# Reshaping a minibinder against a TlpA family reductase

The surface covered by the binder was built mostly from loops, with exposed tryptophan, tyrosine and proline rings bordered by glutamines and an arginine. It belonged to a TlpA family protein disulfide reductase from Chitinophagia.

Target sequence: MKKLLCALLLLGATSTYAQYTNQTVKVGDIAPELSFNNPEGKAISLKTLNKQRYILVDFWASWCGPCRRANPSLVKFYTEYSKKKFTGAKKGFDILSVSLDNNQEAWVAAIAKDSLYWKNHMSDLKSWQSEAATIYGVQYIPQAFLLDPNGKVLGAYLTADQAIPDIEKLVSTKKRKKFLGIF

Starting minibinder, 67 residues in three helices: QPFSEEELRDILKIRFFFRFMRRYPDVSDEDLERLFDRFERLYRDHPGLLSLEEEEFNRAVDEVLAQ

Folding the sequences together gives this model.
Amino acid sequence: MKKLLCALLLLGATSTYAQYTNQTVKVGDIAPELSFNNPEGKAISLKTLNKQRYILVDFWASWCGPCRRANPSLVKFYTEYSKKKFTGAKKGFDILSVSLDNNQEAWVAAIAKDSLYWKNHMSDLKSWQSEAATIYGVQYIPQAFLLDPNGKVLGAYLTADQAIPDIEKLVSTKKRKKFLGIF
Amino acid sequence: QPFSEEELRDILKIRFFFRFMRRYPDVSDEDLERLFDRFERLYRDHPGLLSLEEEEFNRAVDEVLAQ
Repeated sequence: MKKLLCALLLLGATSTYAQYTNQTVKVGDIAPELSFNNPEGKAISLKTLNKQRYILVDFWASWCGPCRRANPSLVKFYTEYSKKKFTGAKKGFDILSVSLDNNQEAWVAAIAKDSLYWKNHMSDLKSWQSEAATIYGVQYIPQAFLLDPNGKVLGAYLTADQAIPDIEKLVSTKKRKKFLGIF
Repeated sequence: QPFSEEELRDILKIRFFFRFMRRYPDVSDEDLERLFDRFERLYRDHPGLLSLEEEEFNRAVDEVLAQ
């Protein structure tokens, strides 16, 4: 208690209510590799997926109420932005969902119920003992990380939808169409 | 926008369960709930529980056990 208060005061005393941050994977770091099975038992590699793509890595679970509440906004965003062109990323943008479920049926049912229709879903089905959570220092969910095509962490967030303004800035403006409807 | 107070409590509970289940996997769900209620009462006036560093958070959780 006193140690925390003293440390916050030494850090400029701007807030004792610091934002939810990850202490292991930070902005500017190279994101650790993740390779775990999708629901069909096929391994998905983050490093492979990340080649020529911005990736939003989203840690969630079917049993996580706050995660489930954020999912509709993330789906709406994905629907609008998944086909756009992104600066410096020939393959654009995608989402990698990392589930902390321990039951495959619950995991797959939640994907369907929340309409998480992107392809890249992974889990080791170990819930609290998730290796992916250990690698990333994830101590609670939701948490999300935005990666550039080189695997560099551009942002870390409490919820995936908090990444939306940062991702919008990455959309290519290289060629703008002139439409009468713009007016 | 931001999480409601109920949602923030749910996230705090997830963090508590994360610490507890990784360290003490044999505890029953009923005991976990009672331990979390005690944790929440002990720290109800502490601002910024979710922003505590892992070591400090783990110490706060472990104090619930040390009685």

The binder laid its first helix across this surface, from the target's Pro66 and Arg69 at one end, past Trp63 and Tyr140, to Trp128 at the other. All structures and outcomes here were computed, not measured. Each mutant was compared with the reference, meaning the best design so far, and its swaps were carried forward only if it became the new reference.

## 1. Mutant D10E/F18M/E55A

With D10E/F18M/E55A in place, the target was predicted to be engaged better than by the starting design. The longer Glu10 kept its contact with target Pro66 and added a salt bridge to Arg69. Met18 took over the phenylalanine's site against target Leu100, Trp128, Gln139 and Tyr140, though it lost Ala133. Binder position 55 had no lasting contact in either form. The salt bridge was a plausible source of the gain, but the pose shifted and no swap was tested alone. This mutant became the reference.

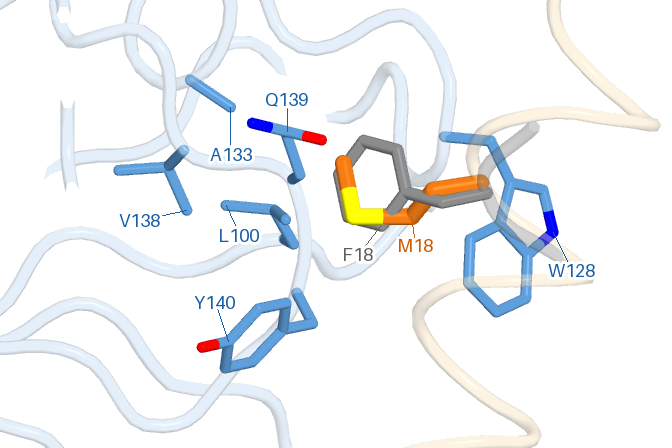
F18M, with the old side chain in gray, the new in orange, and target residues including Leu100, Trp128 and Tyr140 in blue. Only one of the repeated predictions is pictured each time, with dashes for its possible hydrogen bonds; a bond that most other predictions lack is treated as absent in the text.

## 2. Mutant E7D/D29E

Computed against the reference, E7D/D29E was positive for binding. The shorter Asp7 preserved the salt bridge to target Arg69 and also rested against Pro66, suggesting a closer fit. Binder position 29 made no persistent contact before or after, while binder Gln1 gained a backbone hydrogen bond to target Asp161. Both swaps were carried forward.

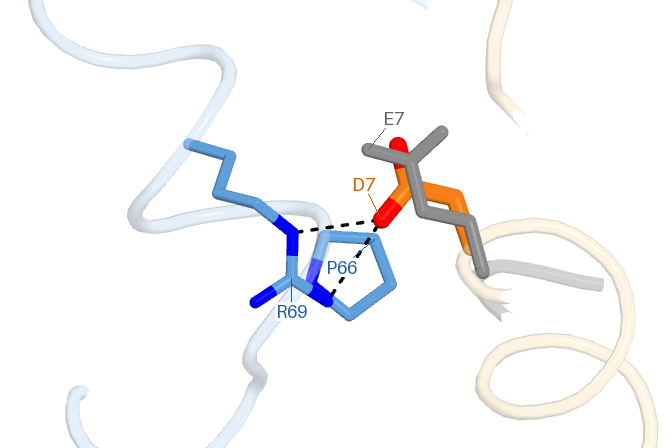
E7D beside target Pro66 and Arg69.

## 3. Mutant F3A/I14V

As far as predicted binding went, F3A/I14V was highly detrimental. Phe3 had lain against target Pro66, Pro142, Leu158 and Thr159, whereas alanine only grazed Leu158. Val14 kept the isoleucine's contacts with target Trp63 and Tyr140 but lost Cys64 and Ile141. The pose shifted, and new contacts elsewhere did not compensate. Both swaps removed hydrophobic bulk, probably leaving the interface underfilled.

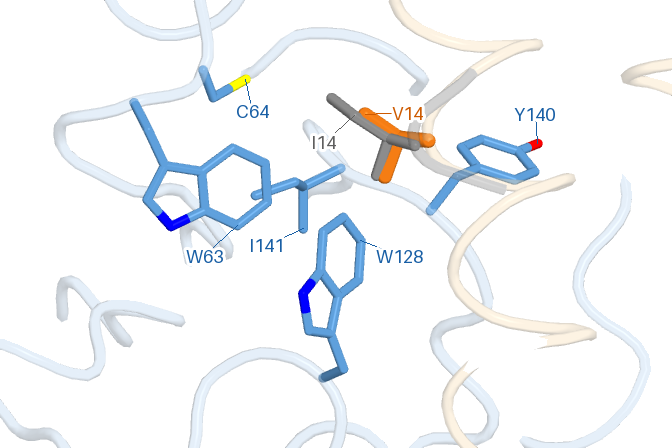
I14V among target Trp63, Cys64, Tyr140 and Ile141.

## 4. Mutant D7K/R15H/Y43F

Mutant D7K/R15H/Y43F showed a large loss in predicted affinity. It could not be placed reliably on the target, so only the old contacts offered clues. Asp7 had paired with target Arg69, which a lysine would be expected to repel. Arg15 had hydrogen-bonded to target Gln139 and lain along Tyr140, perhaps beyond a histidine's reach. Tyr43 had touched target Leu8, outside the main site.

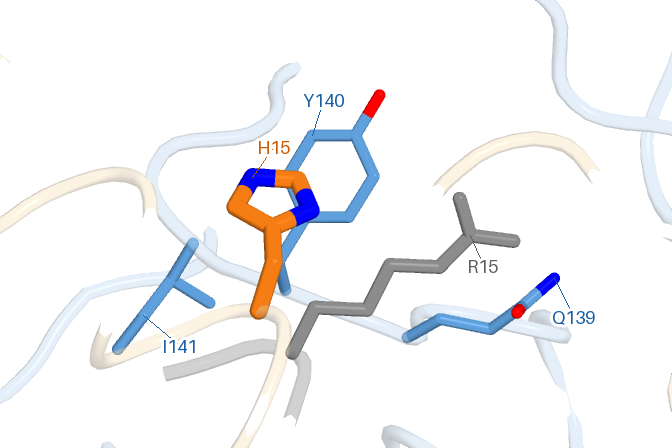
R15H near target Gln139, Tyr140 and Ile141, with the mutant laid onto the reference pose.

## 5. Mutant R15L/M18L/H46Y

With R15L/M18L/H46Y, modelled binding was far worse than with the reference, and no dependable pose emerged. A leucine side chain could not reproduce the hydrogen bond from Arg15 to target Gln139. Branched Leu18 may also have fitted less easily than flexible methionine among target Leu100, Trp128 and Gln139. His46 had contacted target Leu8, and its share in the loss was unknown.

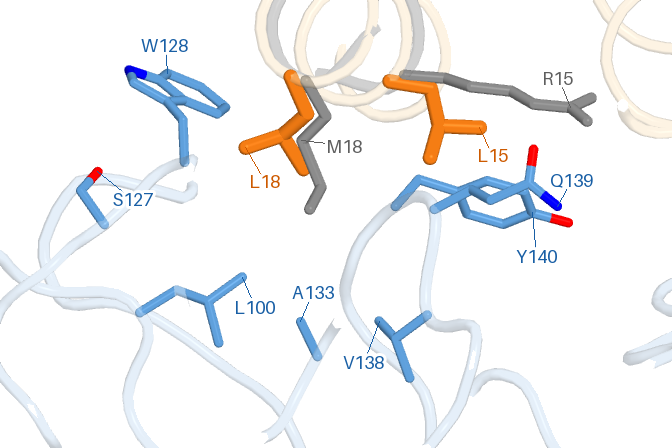
M18L and R15L laid onto the reference pose, near target Leu100, Trp128, Gln139 and Tyr140.

## 6. Mutant E5N/L8R/I14T

The computed outcome of E5N/L8R/I14T was strongly negative for binding. Thr14 gave up the isoleucine's contacts with target Cys64 and Tyr140, instead meeting Trp128 and hydrogen-bonding to the Ile141 backbone. Binder position 8 exchanged contact with target Tyr17 for a hydrogen bond to Tyr20, and position 5 stayed unengaged. In the shifted pose, binder Phe3 lost target Pro142. The new hydrogen bonds apparently did not repay the lost nonpolar contact.

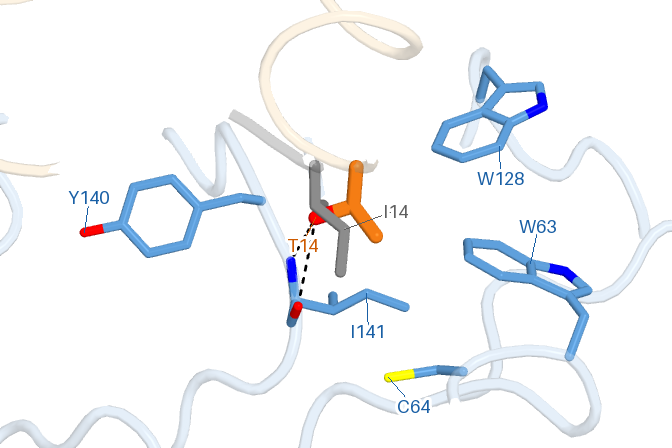
I14T with target Trp63, Cys64, Trp128, Tyr140 and Ile141.

## 7. Mutant M21H/H46K/E53P

For predicted binding, M21H/H46K/E53P was roughly neutral. Like methionine, His21 leaned on target Trp128 and made a backbone hydrogen bond to Gln129, and it added further hydrogen bonding to that glutamine. The swaps at binder positions 46 and 53 removed contacts with target Leu8 and Gln23, respectively. These changes either mattered little or cancelled, and the reference was retained.

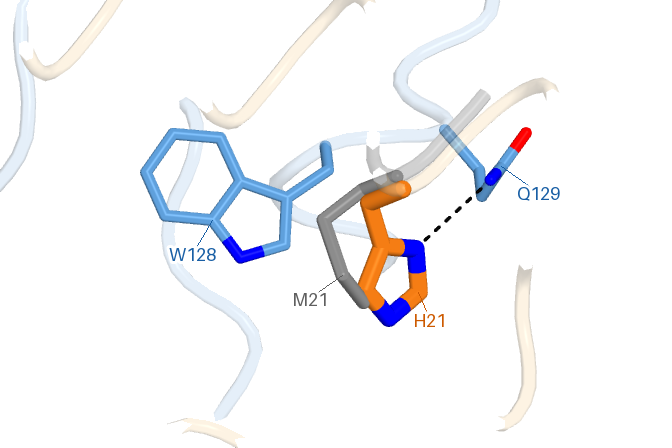
M21H beside target Trp128 and Gln129.

## 8. Mutant Q1H/I11W/E63M

Assessed against the target, Q1H/I11W/E63M gave a steep drop in computed affinity. Ile11 had nestled among target Pro66, Tyr140 and Pro142, where tryptophan was probably too large, although the mutant's placement was too uncertain to confirm this. The other positions had been peripheral: Gln1 had made a backbone hydrogen bond to target Asp161, and Glu63 had brushed target Leu4.

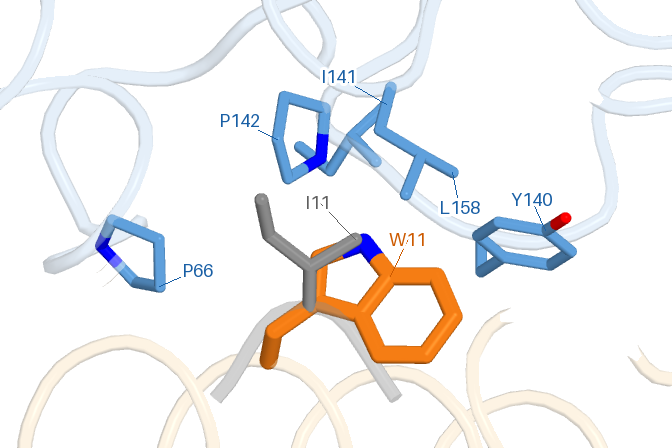
I11W among target Pro66, Tyr140, Pro142 and Leu158.

## 9. Mutant F17N/L50H/E63I

Carrying F17N/L50H/E63I, the binder was predicted to engage the target worse than the reference did. Asn17 still met target Trp128, but without an aromatic ring. His50 lost the leucine's contact with target Tyr140, binder position 63 lost its faint touch on target Leu4, and the pose moved. Replacing hydrophobic partners of the target's rings with polar ones was a likely cause.

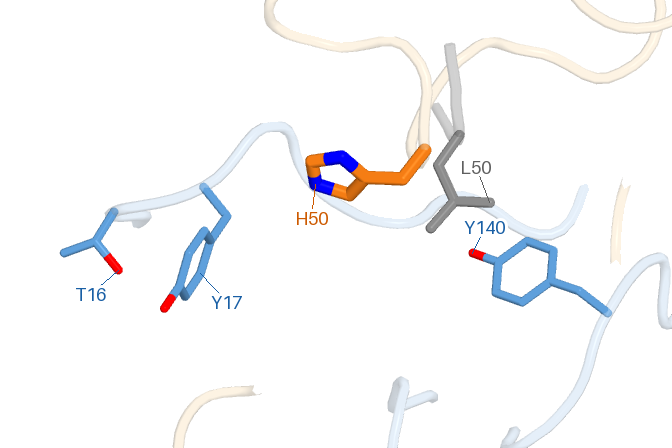
L50H with target Thr16, Tyr17 and Tyr140.

## 10. Mutant P47S/L49Q

Compared with the reference, P47S/L49Q came out positive for predicted binding. Pro47 had only skimmed target Thr16, and neither Leu49 nor the new residues held any steady contact, so direct interactions did not explain the gain. The pose shifted, bringing binder Leu52 against target Tyr140 and Leu158. Meanwhile binder Gln1, Leu50 and Glu54 released target Asp161, Tyr140 and Gln139, respectively. The swaps may have let the loop after the second helix settle differently. This mutant became the reference.

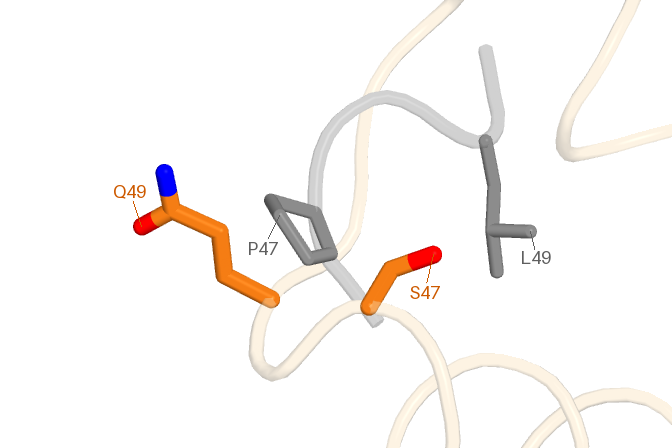
P47S and L49Q, with the old binder laid onto the new pose and no target residue near enough to draw.

## 11. Mutant I14Y/E54Q

In terms of modelled binding, I14Y/E54Q was severely detrimental. Tyr14 touched target Trp63 and Trp128 and hydrogen-bonded to the Trp63 backbone, but lost the isoleucine's contacts with Cys64, Tyr140 and Ile141. Binder Met18 also parted from target Leu100, while the previously unengaged position 54 just reached target Gln139. The tyrosine ring seemed unable to occupy the space that isoleucine had filled.

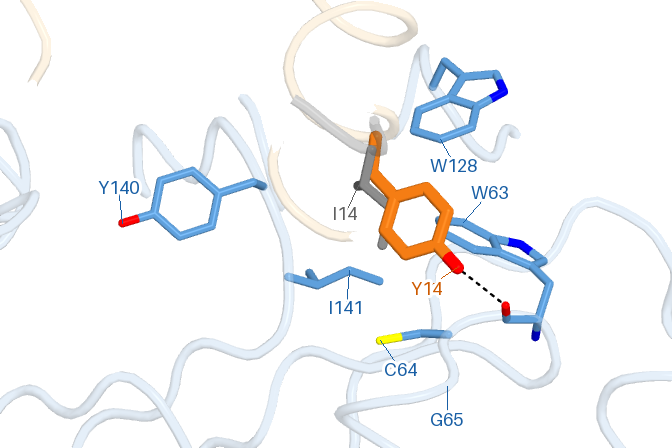
I14Y among target Trp63, Cys64, Trp128 and Tyr140.

## 12. Mutant E6K/R22K

Mutant E6K/R22K showed essentially no change in predicted affinity. Arg22 had hydrogen-bonded to target Thr134 and the backbone of Trp128 and Ser130, whereas Lys22 made only glancing contact with Gln129 and Thr134. Lys6 put a like charge near target Arg69, which Glu6 had scarcely touched. Both changes looked unfavorable, so the contacts did not account for the result. The reference stood.

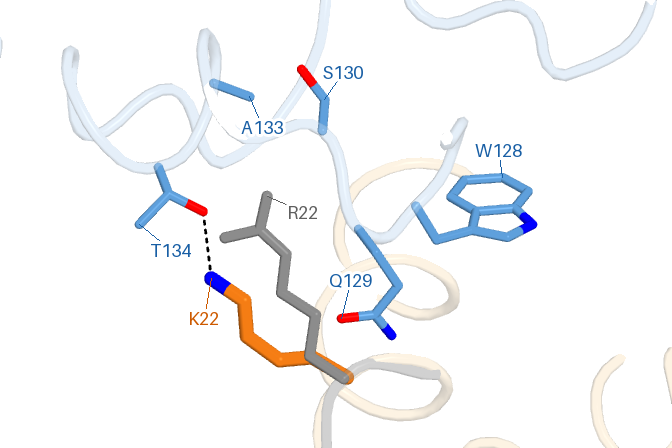
R22K near target Trp128, Gln129, Ser130 and Thr134.

## 13. Mutant F3I/D7G/L52F

With F3I/D7G/L52F in place, predicted engagement fell far below that of the reference. Ile3 kept target Leu158 but lost Pro142 and Thr159. Gly7 surrendered the salt bridge to target Arg69 and may have loosened the helix. Phe52 retained target Leu158 but traded Tyr140 for Tyr20, and binder Arg15 lost its hydrogen bond to target Gln139. With losses so widespread, no single swap could be blamed.

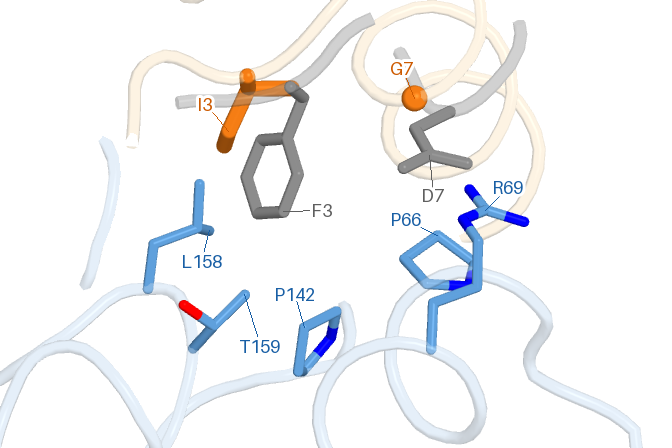
F3I and D7G with target Pro66, Arg69, Pro142, Leu158 and Thr159.

## 14. Mutant E10V/F17N/P25Y

The calculation for E10V/F17N/P25Y was sharply negative for predicted binding and gave no trustworthy pose. Valine could not maintain the salt bridge from Glu10 to target Arg69. Phe17 had rested on target Trp128, and Pro25 had lightly touched target Gln129. Since mutant 9 had carried F17N with a smaller loss, the other swaps probably contributed here.

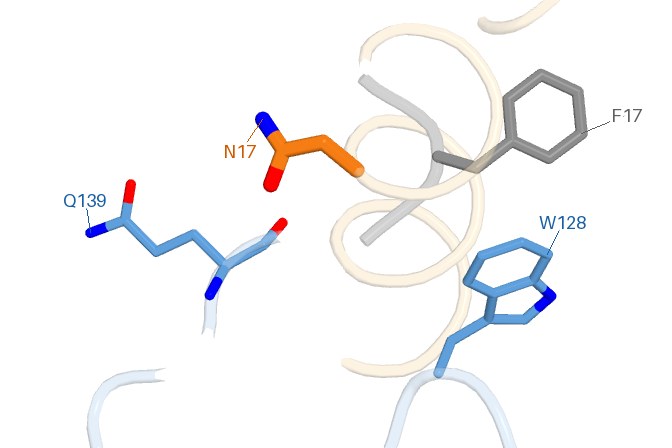
F17N near target Trp128 and Gln139, with the mutant superimposed on the reference pose.

## 15. Mutant Q1N/F17A/E29A

As far as expected binding went, Q1N/F17A/E29A was detrimental. Ala17 still touched target Trp128 but offered much less surface than phenylalanine. In the current reference Glu29 hydrogen-bonded to the same tryptophan, and alanine removed that bond. Binder position 1 was unengaged in both forms, so a reduced hold on target Trp128 was the simplest reading.

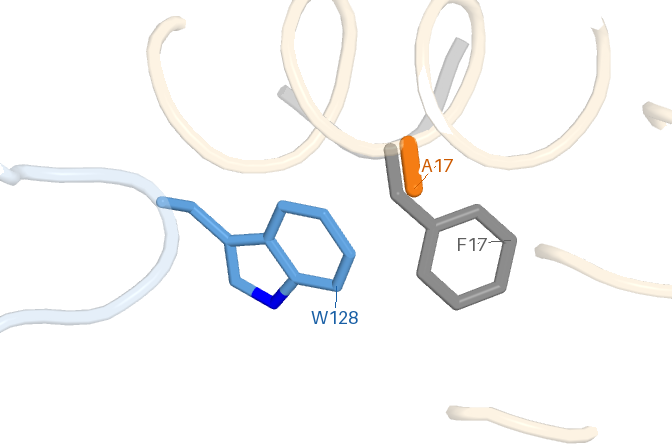
F17A beside target Trp128.

## 16. Mutant R15L/F17D/M18L

Mutant R15L/F17D/M18L suffered a large loss in modelled affinity, and its position on the target was unresolved. It repeated the leucine swaps of mutant 5, again removing the side chain that hydrogen-bonded to target Gln139, and replaced a ring beside target Trp128 with a charge. The repeat cast suspicion on R15L/M18L without separating the two swaps.

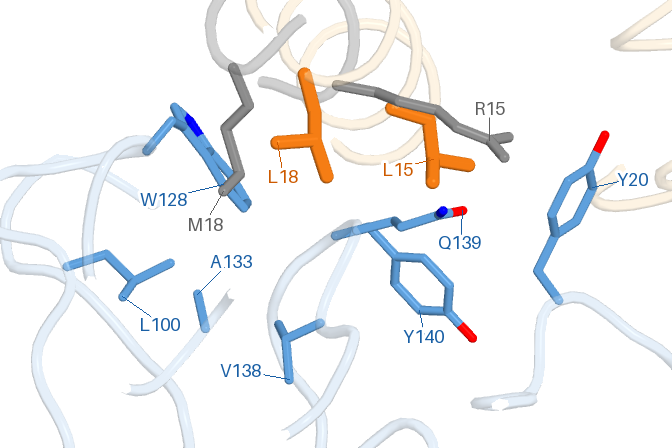
M18L and R15L among target Leu100, Trp128, Gln139 and Tyr140.

## 17. Mutant D7E/I14R/R22Q

With D7E/I14R/R22Q, the target was predicted to be bound far less well than by the reference, and no reliable complex formed. Glutamate at binder position 7 had already paired with target Arg69 in the starting design, and mutant 12 had tolerated losing the hydrogen bonds of Arg22. The likeliest cause was therefore Arg14, a long, charged residue where isoleucine had sat among target Trp63, Cys64, Tyr140 and Ile141.

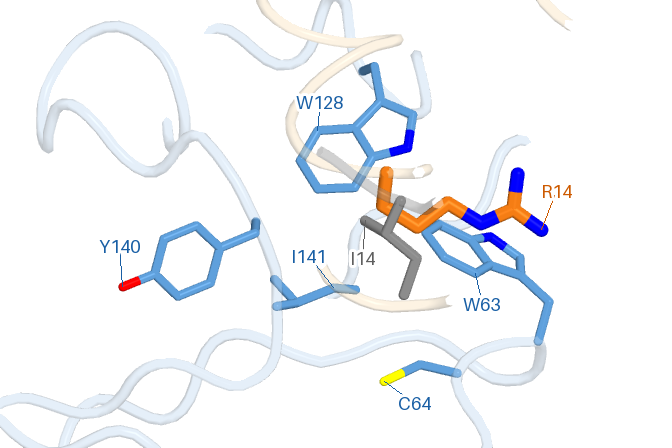
I14R with target Trp63, Cys64, Tyr140 and Ile141.

## What the target wants from a binder

Mutant 10 was the best design overall. It carried E7D/D10E/F18M/D29E/P47S/L49Q/E55A and was predicted to bind far better than the start, through a confidently modelled interface.

Final sequence: QPFSEEDLREILKIRFFMRFMRRYPDVSEEDLERLFDRFERLYRDHSGQLSLEEAEFNRAVDEVLAQ

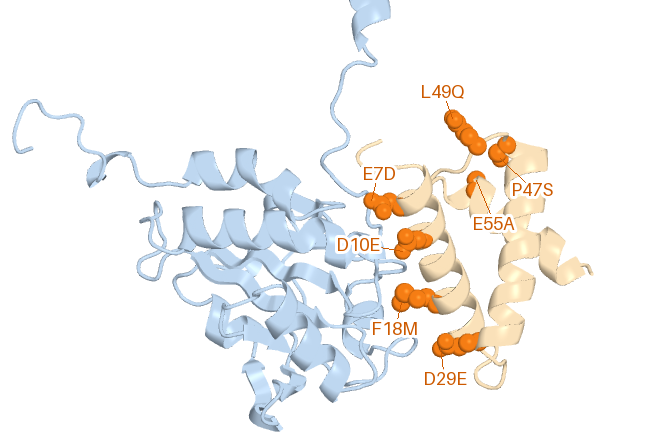
The final complex, with the target in pale blue, the binder in pale orange and side chains changed from the start as orange spheres.

Because swaps were always combined, preferences at single positions remained inferences. The predictions favored a closely fitted hydrophobic center: binder Phe3 against target Pro142 and Leu158, Ile11 against Pro66 and Tyr140, and Ile14 against Trp63 and Ile141. Every mutant that replaced Ile14, whether with a smaller, polar, aromatic or charged residue, fared far worse.

Around that center, they favored acidic Asp7 and Glu10 facing target Arg69, Arg15 bonding to target Gln139, and aromatic Phe17 and flexible Met18 against target Trp128. Binder Glu29 and Leu52 supplied flanking contacts, while positions 21 and 22 appeared more tolerant. The changes to avoid, by these predictions, were shrinking binder position 3, enlarging 11, removing the acids at 7 or 10, taking the ring from 17, and placing leucines at both 15 and 18.